Nanobody mutations against an archaeal EFG domain protein

The target is an elongation factor EFG domain-containing protein from a Candidatus Lokiarchaeota archaeon, possibly a single domain of it.

Target sequence: MILICIEFSPFGEMVEIDAQLVLLEPIYQTTIQIPPELIKKALNLLAKYQLKVNKVFQDNEYQTLIDFFMPVRYAMDFTEDIRNKTSGRAFWQNIFHSFQPVPSDIMDTIISDIRFRKGLSW

Starting nanobody, numbered sequentially rather than by an antibody scheme: QVQLQESGGGLVQAGGSLRLSCAASGNISDFKILGWYRQAPGKEREFVAGIRGGGTKYADSVKGRFTISRDNAKNTVYLQMNSLKPEDTAVYYCAAGVSTRYYNYWGQGTQVTVSS

Structure prediction before any mutation:
């Protein structure tokens, strides 16, 4: 997904002065539900993914909810990891939230990967 | 939070060899992908070599000359660079990712200069 900005001359002519490519990526709002004794494992996993927690609260004596934003690019790997770390005792829900700019270092990696190979993902 | 630190860069003559090391402050077994990138002056950062699962992958320009490896006990990733060419001159970056596709930890870089 690409966003390009085109600027017009102050004299009314269209001039492409500075075109910057900005990739956008979809972001989930994710809620995970776990037994309270597993909260540290869940928070450690979020930290390894460099994901910021929005909210943590204990819904009852049997479950704690953790709410955070996560790029969709992480969703499959994170879901597998949380399932493994909690021995299948985690539930999660992903709801589309927004599109956000891809971080610049990730964008460079994507561009480099495309140029490196033609047709294979890493 | 994991930190990656490269070492082993320097000046070498064409045809020579260098081995780069990347020490991780955390447990490198937590990473699904490990790799090396490089950036020459005025150019974009490019992929050099990577480890994912049991497999390795190399840029075409370095195949047969470079070897990536890991030592989990030492929390270290290596890049053995043989038959170096002037076009290998760049800052080399170590990278690691907790996902199978994207690197989210980067080192500061180490300069490699290959003179003719």
């Amino acid at each position: 997904m690409i966003l390009i900005c085109i600027e017009f001359s102050p004299f009314g002519e269209m001039v492409e002065i500075d075109a910057q490519l900005v990739l956008l990526e979809p972001i989930y709002q994710t809620t995970i539900q776990i037994p309270p004794e597993l909260i540290k494992k869940a928070l450690n996993l979020l930290a390894k993914y460099q994901l910021k927690v929005n909210k943590v609260f204990q819904d009852n004596e049997y479950q704690t909810l953790i709410d955070f934003f996560m790029p969709v690019r992480y969703a499959m790997d994170f879901t597998e990891d949380i399932r493994n770390k909690t021995s299948g005792r985690a539930f999660w829900q992903n709801i589309f939230h927004s599109f956000q700019p891809v971080p610049s270092d990730i964008m460079d990696t994507i561009i480099s990967d495309i140029r490196f190979r033609k047709g294979l993902s890493w | 939070q994991v930190q990656l630190q490269e070492s082993g860069g320097g000046l070498v003559q064409a045809g020579g060899s260098l081995r780069l090391s990347c020490a991780a402050s955390g447990n490198i077994s937590d990473f699904k992908i490990l790799g090396w990138y490089r950036q020459a002056p005025g150019k974009e950062r490019e992929f050099v070599a990577g480890i994912r699962g049991g497999g390795t992958k190399y840029a075409d320009s370095v195949k047969g000359r470079f070897t990536i490896s890991r030592d989990n006990a030492k929390n270290t990733v290596y890049l053995q660079m043989n038959s170096l060419k002037p076009e290998d001159t760049a800052v080399y970056y170590c990278a690691a990712g907790v996902s199978t596709r994207y690197y989210n930890y980067w080192g500061q870089g180490t300069q490699v200069t290959v003179s003719s």

All structures and binding changes here are computed predictions, not laboratory measurements.

Step 1. G50M, Y58T, A59G and Y105Q together are predicted to be strongly deleterious. In the starting design, our first baseline, CDR3 Tyr105 hydrogen-bonds to the backbone of target Lys48 and packs against Gln50, while the three CDR2 residues only graze target Trp122 or Phe116. The variant has no reliable placement, so no single mutation can be blamed.

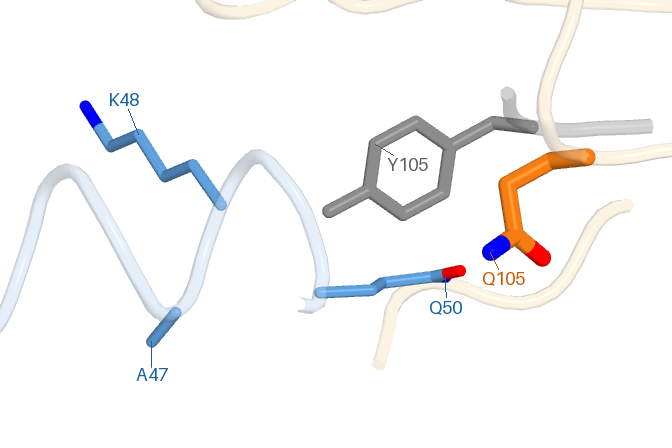
Y105Q beside target Ala47, Lys48 and Gln50, with the old side chain gray, the new one orange and target residues blue. These views use one predicted model apiece and draw its polar contacts as dashes; the discussion ignores those that don't recur across predictions.

Step 2. With G55A, T56V, A59G and S99T, the modelled interface deteriorates sharply. Only CDR3 Ser99 has substantial baseline contacts, against target Tyr74 and Asp77. The CDR2 mutations add or remove a glycine at two positions, which could alter the backbone's shape, but the variant docks too uncertainly to tell.

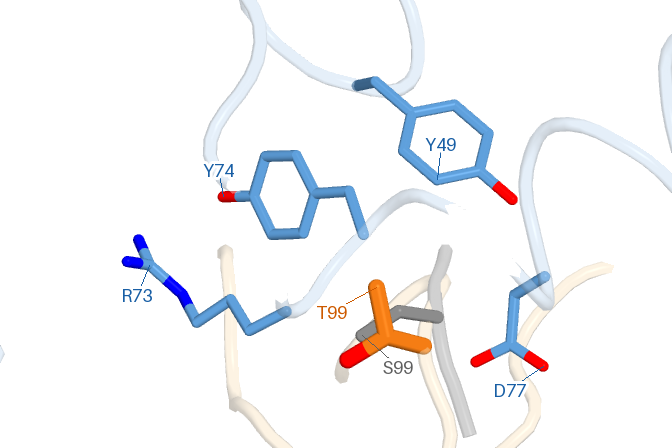
S99T with target Tyr49, Arg73, Tyr74 and Asp77.

Step 3. D30L, G50I, R52V and Y102W are predicted to be highly deleterious, leaving no dependable binding mode. Leucine cannot keep the salt bridge from CDR1 Asp30 to target Lys48, and valine shortens the CDR2 side chain resting on target Trp122. Tryptophan also enlarges the CDR3 ring lying against target Arg73, Ile106 and Ile110. Any of these, or the added bulk at binder position 50, could contribute.

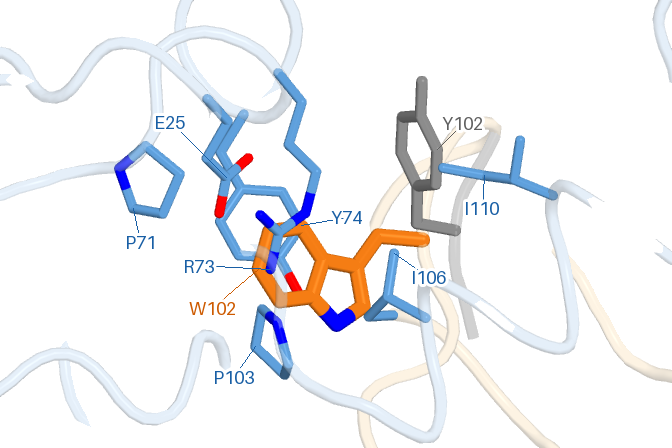
Y102W laid onto the baseline pose, near target Arg73, Tyr74, Ile106 and Ile110.

Step 4. G50F alone makes the modelled interface deteriorate severely. Binder Gly50 only brushes target Trp122, yet with phenylalanine the complex cannot be placed with confidence. The likely inference is that this position lacks room for a large side chain, which also fits the methionine and isoleucine variants.

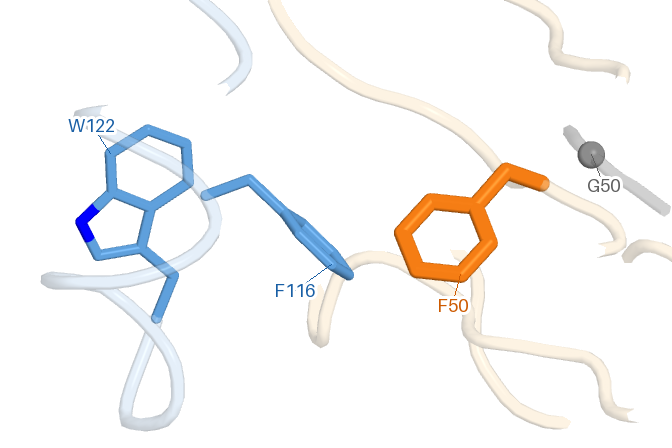
G50F with target Phe116 and Trp122.

Step 5. The combination D30T, G50T, Y58R and Y102F is predicted to be strongly deleterious. It removes the charge that pairs with target Lys48, puts a branched residue at binder position 50, adds a CDR2 charge and strips the hydroxyl from binder Tyr102. No trustworthy pose emerges to separate these effects.

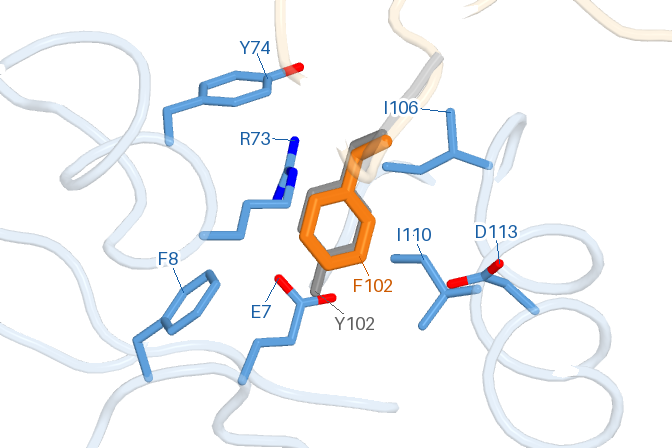
Y102F near target Arg73, Tyr74, Ile106, Ile110 and Asp113.

Step 6. Y58I is predicted to be neutral, and the baseline stays. CDR2 Tyr58 makes only glancing contact with target Phe116, and isoleucine makes no persistent contact. The ring appears to contribute little.

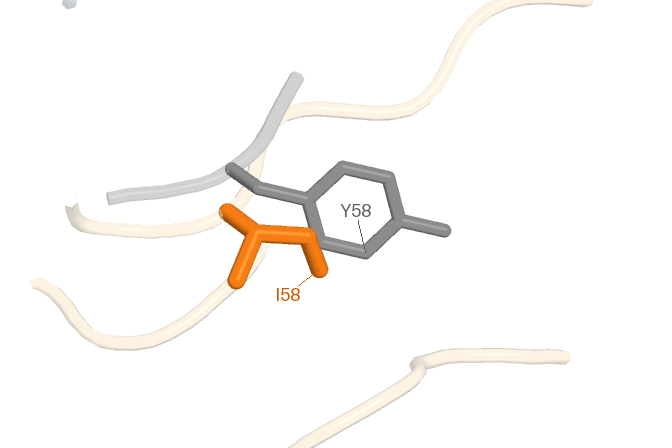
Y58I, with no target residue close enough to draw.

Step 7. R101K is predicted to be beneficial and becomes the baseline. This CDR3 side chain keeps its positive charge and trades a faint contact with target Asp77 for an equally faint one with Thr109. These contacts do not explain the gain.

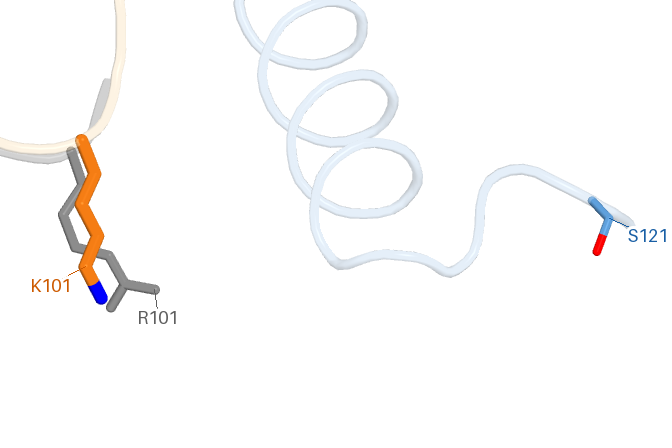
R101K with target Ser121.

Step 8. With K32R, V98M, T100R and Y103F, the modelled interface improves, and all four are carried forward. CDR1 Lys32 had a salt bridge to target Asp81, whereas Arg32 bridges to Asp77, Glu80 and Asp81 and hydrogen-bonds to Tyr49. CDR3 Arg100 keeps threonine's backbone hydrogen bond to target Asp77 and adds salt bridges to Asp77 and Glu80. Arginine's long reach and broad charged head suit this acidic helical surface.

Binder Met98 still packs against target Lys48 and Tyr49, though without valine's backbone hydrogen bond, and binder Phe103 remains marginal. Framework Phe47 gains contact with target Leu120. The arginines are the most plausible source of the gain, but neither is isolated.

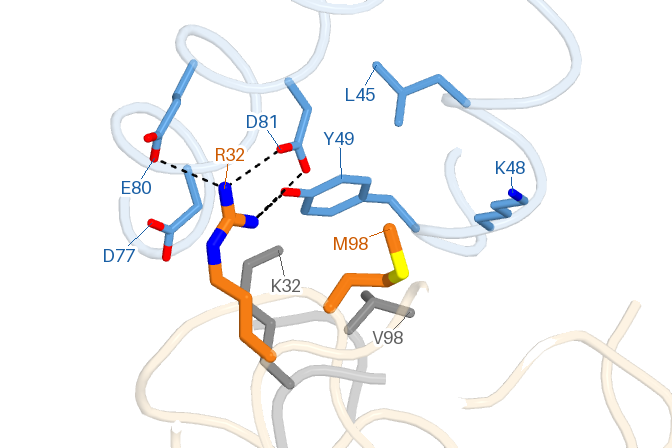
K32R and V98M with target Leu45, Lys48, Tyr49, Asp77, Glu80 and Asp81.

Step 9. R52W is predicted to be markedly deleterious. CDR2 Arg52 lies against target Trp122, but the tryptophan finds no lasting partner. Framework Phe47 loses target Leu120, and although framework Trp106 gains Thr109, binder Lys101 now sits near the like-charged target Arg117. The rigid ring may disturb how the nanobody settles onto the target.

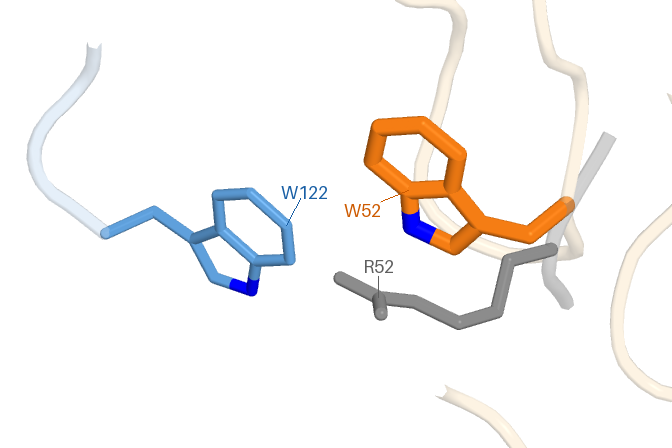
R52W with target Trp122.

Step 10. K57R is predicted to be neutral and is not kept. The CDR2 arginine retains lysine's packing on target Trp122 and adds a hydrogen bond to Ser121, while framework Phe47 loses target Leu120. The gain and loss may cancel, or both may matter little.

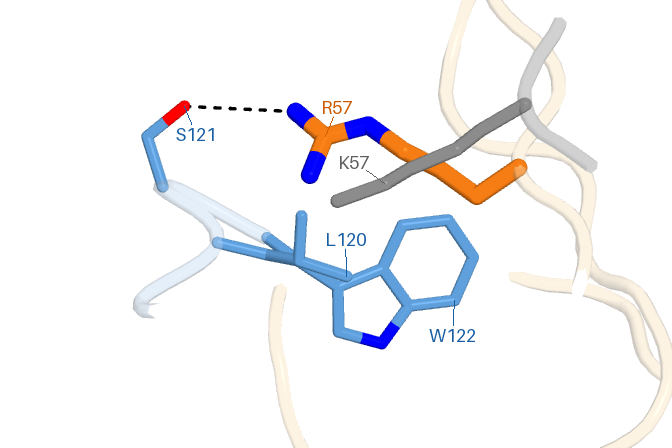
K57R with target Leu120, Ser121 and Trp122.

Step 11. With D30W, the modelled interface deteriorates drastically. The salt bridge from binder Asp30 to target Lys48 is no longer possible, and the nanobody has no well-defined placement. Added bulk may contribute, but loss of the charge pair is the explanation that also fits the earlier leucine and threonine variants.

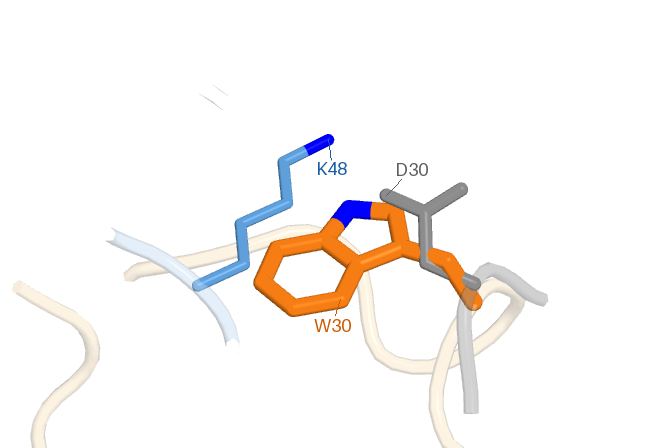
D30W with target Lys48.

Step 12. Y105F is predicted to be strongly deleterious. Binder Phe105 still rests on target Gln50, but loses both the hydrogen bond to the Lys48 backbone and the packing against that residue. Since only a hydroxyl is removed, that group probably anchors the ring where the target helix gives way to a loop.

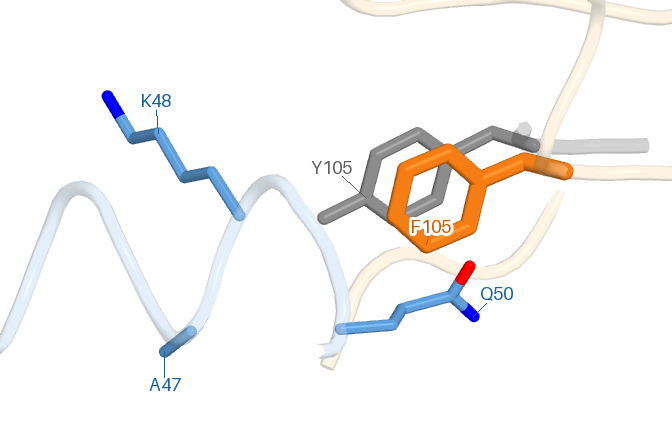
Y105F with target Ala47, Lys48 and Gln50.

Step 13. I51K, A59L, R100K and Y102Q make the modelled interface deteriorate greatly, with no credible pose. Lysine keeps the charge of binder Arg100 but offers fewer hydrogen-bond donors to target Asp77 and Glu80. Glutamine removes the ring lying on target Arg73 and Ile106. The two CDR2 positions have little or no baseline contact, though a charge replacing Ile51 could upset the nanobody's own packing.

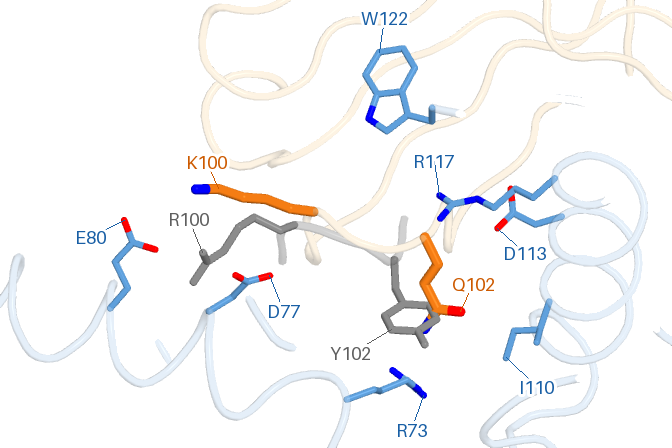
R100K and Y102Q near target Arg73, Asp77, Glu80, Ile110 and Asp113.

Step 14. R52Y, K57Y, M98S and R100H are predicted to be severely deleterious. Both flexible CDR2 side chains on target Trp122 become rings, and serine offers much less surface than methionine to target Lys48 and Tyr49. Histidine, shorter and mostly uncharged, is a poor substitute for arginine at the acidic patch. The docking is too uncertain to apportion the loss.

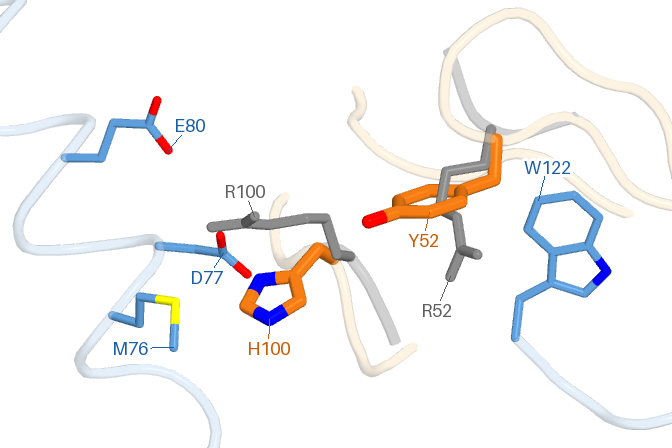
R100H and R52Y laid onto the baseline pose, with target Met76, Asp77, Glu80 and Trp122.

Step 15. Under G55L, T56H, S99E and Y102G, the modelled interface deteriorates sharply and no reliable arrangement is found. Glutamate at binder position 99 would bring a negative charge up to target Asp77, and glycine deletes the packing against target Arg73 and Ile106. Both are plausible causes, although the CDR2 mutations, at positions without regular target contact, cannot be excluded.

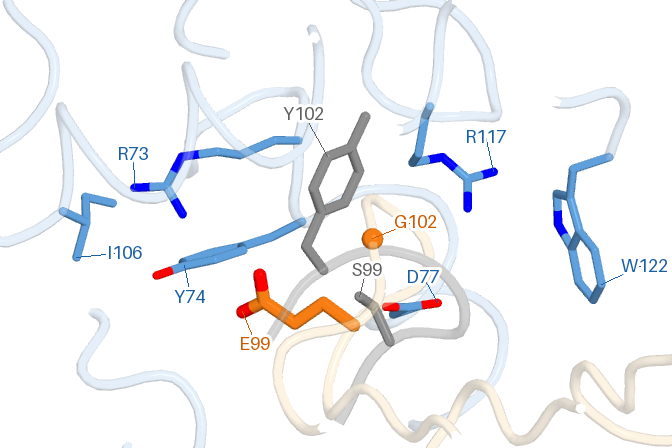
S99E and Y102G near target Arg73, Tyr74, Asp77 and Ile106.

Step 16. R32K, G50T, R52Q and S99K are predicted to be highly deleterious, and the variant's position is unresolved. The set gives up the arginine spanning three target carboxylates and again changes both CDR2 positions near target Trp122. Lysine at binder position 99 complements target Asp77 in charge, but may be too long for the space beside Tyr74.

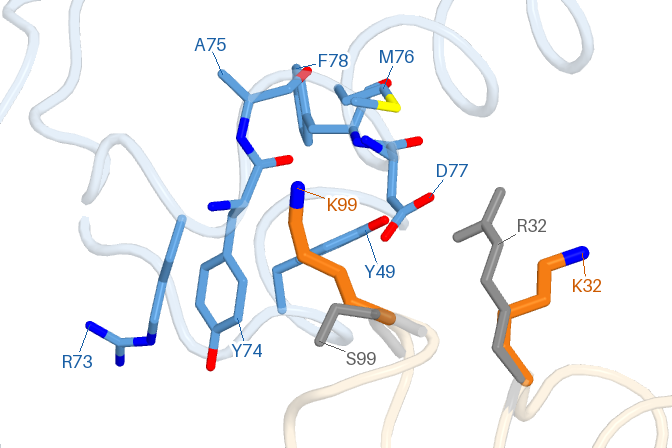
R32K and S99K laid onto the baseline pose, near target Tyr49, Arg73, Tyr74 and Asp77.

Step 17. S29D, I33L, G50S and S99T are predicted to be beneficial and form the new baseline. Binder Thr99 packs against target Tyr74 and Asp77 as serine did, while Asp29, Leu33 and Ser50 make no sustained target contact. The pose shifts, and framework Arg45 gains a hydrogen bond to the backbone of target Asp105. Binder Glu44, Phe47 and Arg52 lose target Arg115, Leu120 and Trp122, respectively.

The gain may come from this repositioning, but it cannot be assigned to one mutation. In this background, threonine is tolerated at binder position 99 despite step 2, and a small serine fits at position 50.

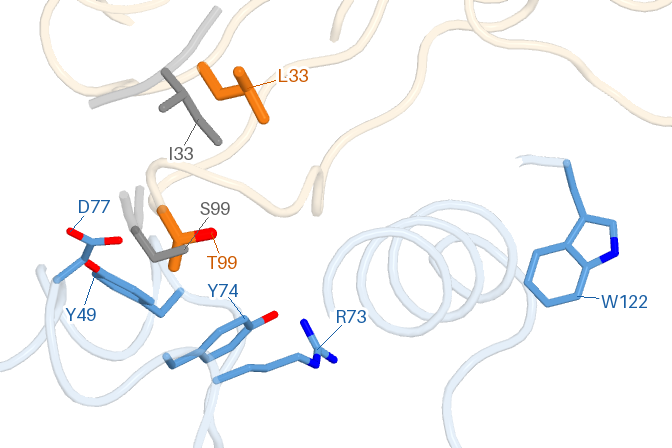
S99T and I33L with target Tyr49, Arg73, Tyr74, Asp77 and Trp122.

Step 18. M98V, R100I, N104F and Y105N are predicted to be strongly deleterious, with no convincing pose. Isoleucine cannot form Arg100's salt bridge to target Asp77, and phenylalanine lacks the amide with which binder Asn104 can hydrogen-bond to target Gln50 and the Lys48 backbone. Asparagine is probably too short to replace Tyr105. Several polar anchors of CDR3 are thus changed at once.

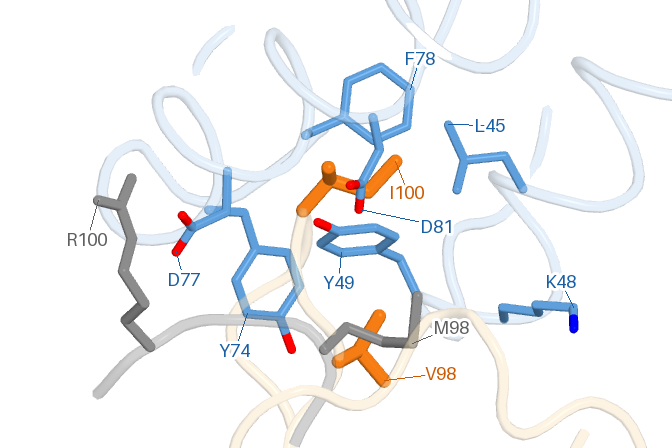
R100I and M98V laid onto the baseline pose, near target Lys48, Tyr49, Tyr74, Asp77 and Asp81.

Step 19. With R32K, S50G, M98V and T99S, all reversions to starting residues, the modelled interface deteriorates substantially. Binder Lys32 keeps only the salt bridge to target Asp81, losing Tyr49, Asp77 and Glu80. Binder positions 98 and 99 keep their packing, and Val98 regains its backbone hydrogen bond to target Tyr49.

The pose shifts so that binder Phe47, Arg52 and Lys57 pack against target Trp122, with Gly50 just reaching it. Meanwhile, binder Lys101 loses a baseline salt bridge to target Asp113, and Tyr102 loses Thr109. The result supports a role for Arg32 without isolating it, and suggests that contact with Trp122 is poor compensation.

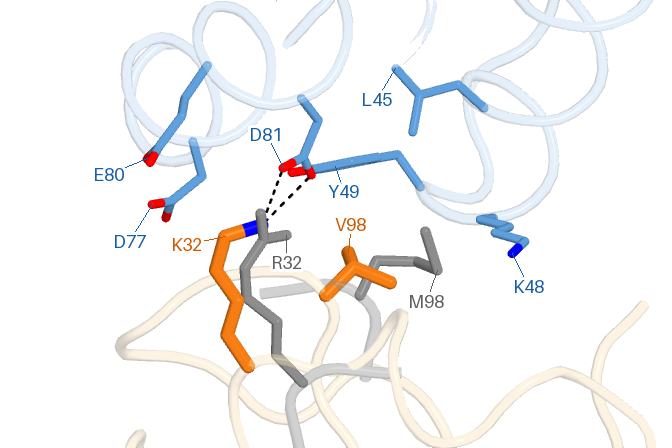
R32K and M98V with target Leu45, Lys48, Tyr49, Asp77, Glu80 and Asp81.

The best design is the step 17 baseline, carrying S29D, K32R, I33L, G50S, V98M, S99T, T100R, R101K and Y103F. Its interface is modelled with confidence and is predicted to be far better than the starting one.

Final sequence: QVQLQESGGGLVQAGGSLRLSCAASGNIDDFRLLGWYRQAPGKEREFVASIRGGGTKYADSVKGRFTISRDNAKNTVYLQMNSLKPEDTAVYYCAAGMTRKYFNYWGQGTQVTVSS

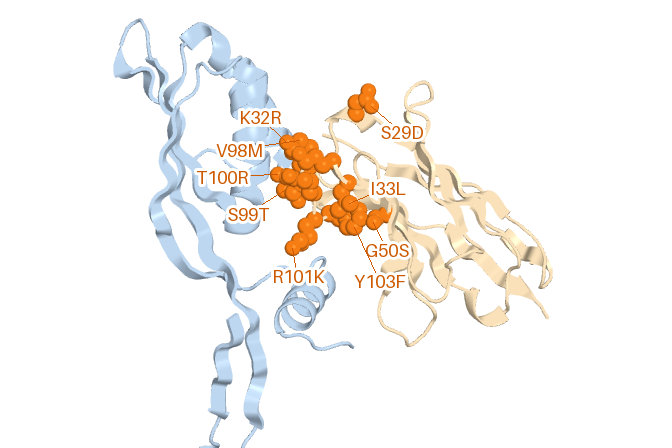
The final complex, with the target pale blue, the binder pale orange and side chains that differ from the start as orange spheres.

The predictions favor a binder that meets this target's acidic patch of Asp77, Glu80 and Asp81 with arginines at positions 32 and 100. Around target Lys48, Tyr49 and Gln50, they favor an acidic residue at binder position 30, hydrophobic packing from 98, and hydrogen bonds from Asn104 and Tyr105. Single mutations give the clearest support for keeping Asp30 and the Tyr105 hydroxyl.

The favored design also has a small residue at 99 against target Tyr74 and Asp77, and tyrosine at 102 across target Arg73, Ile106, Thr109 and Ile110, though neither position is tested alone. Binder Lys101 pairs with target Asp113, and framework Arg45 and Trp106 hydrogen-bond to target Asp105.

CDR2 makes no steady contact in the final interface, but the predictions favor keeping position 50 small and avoiding tryptophan at 52. They give no reason to pursue packing on target Trp122 at the expense of the charge pairs and hydrogen bonds made by CDR1 and CDR3.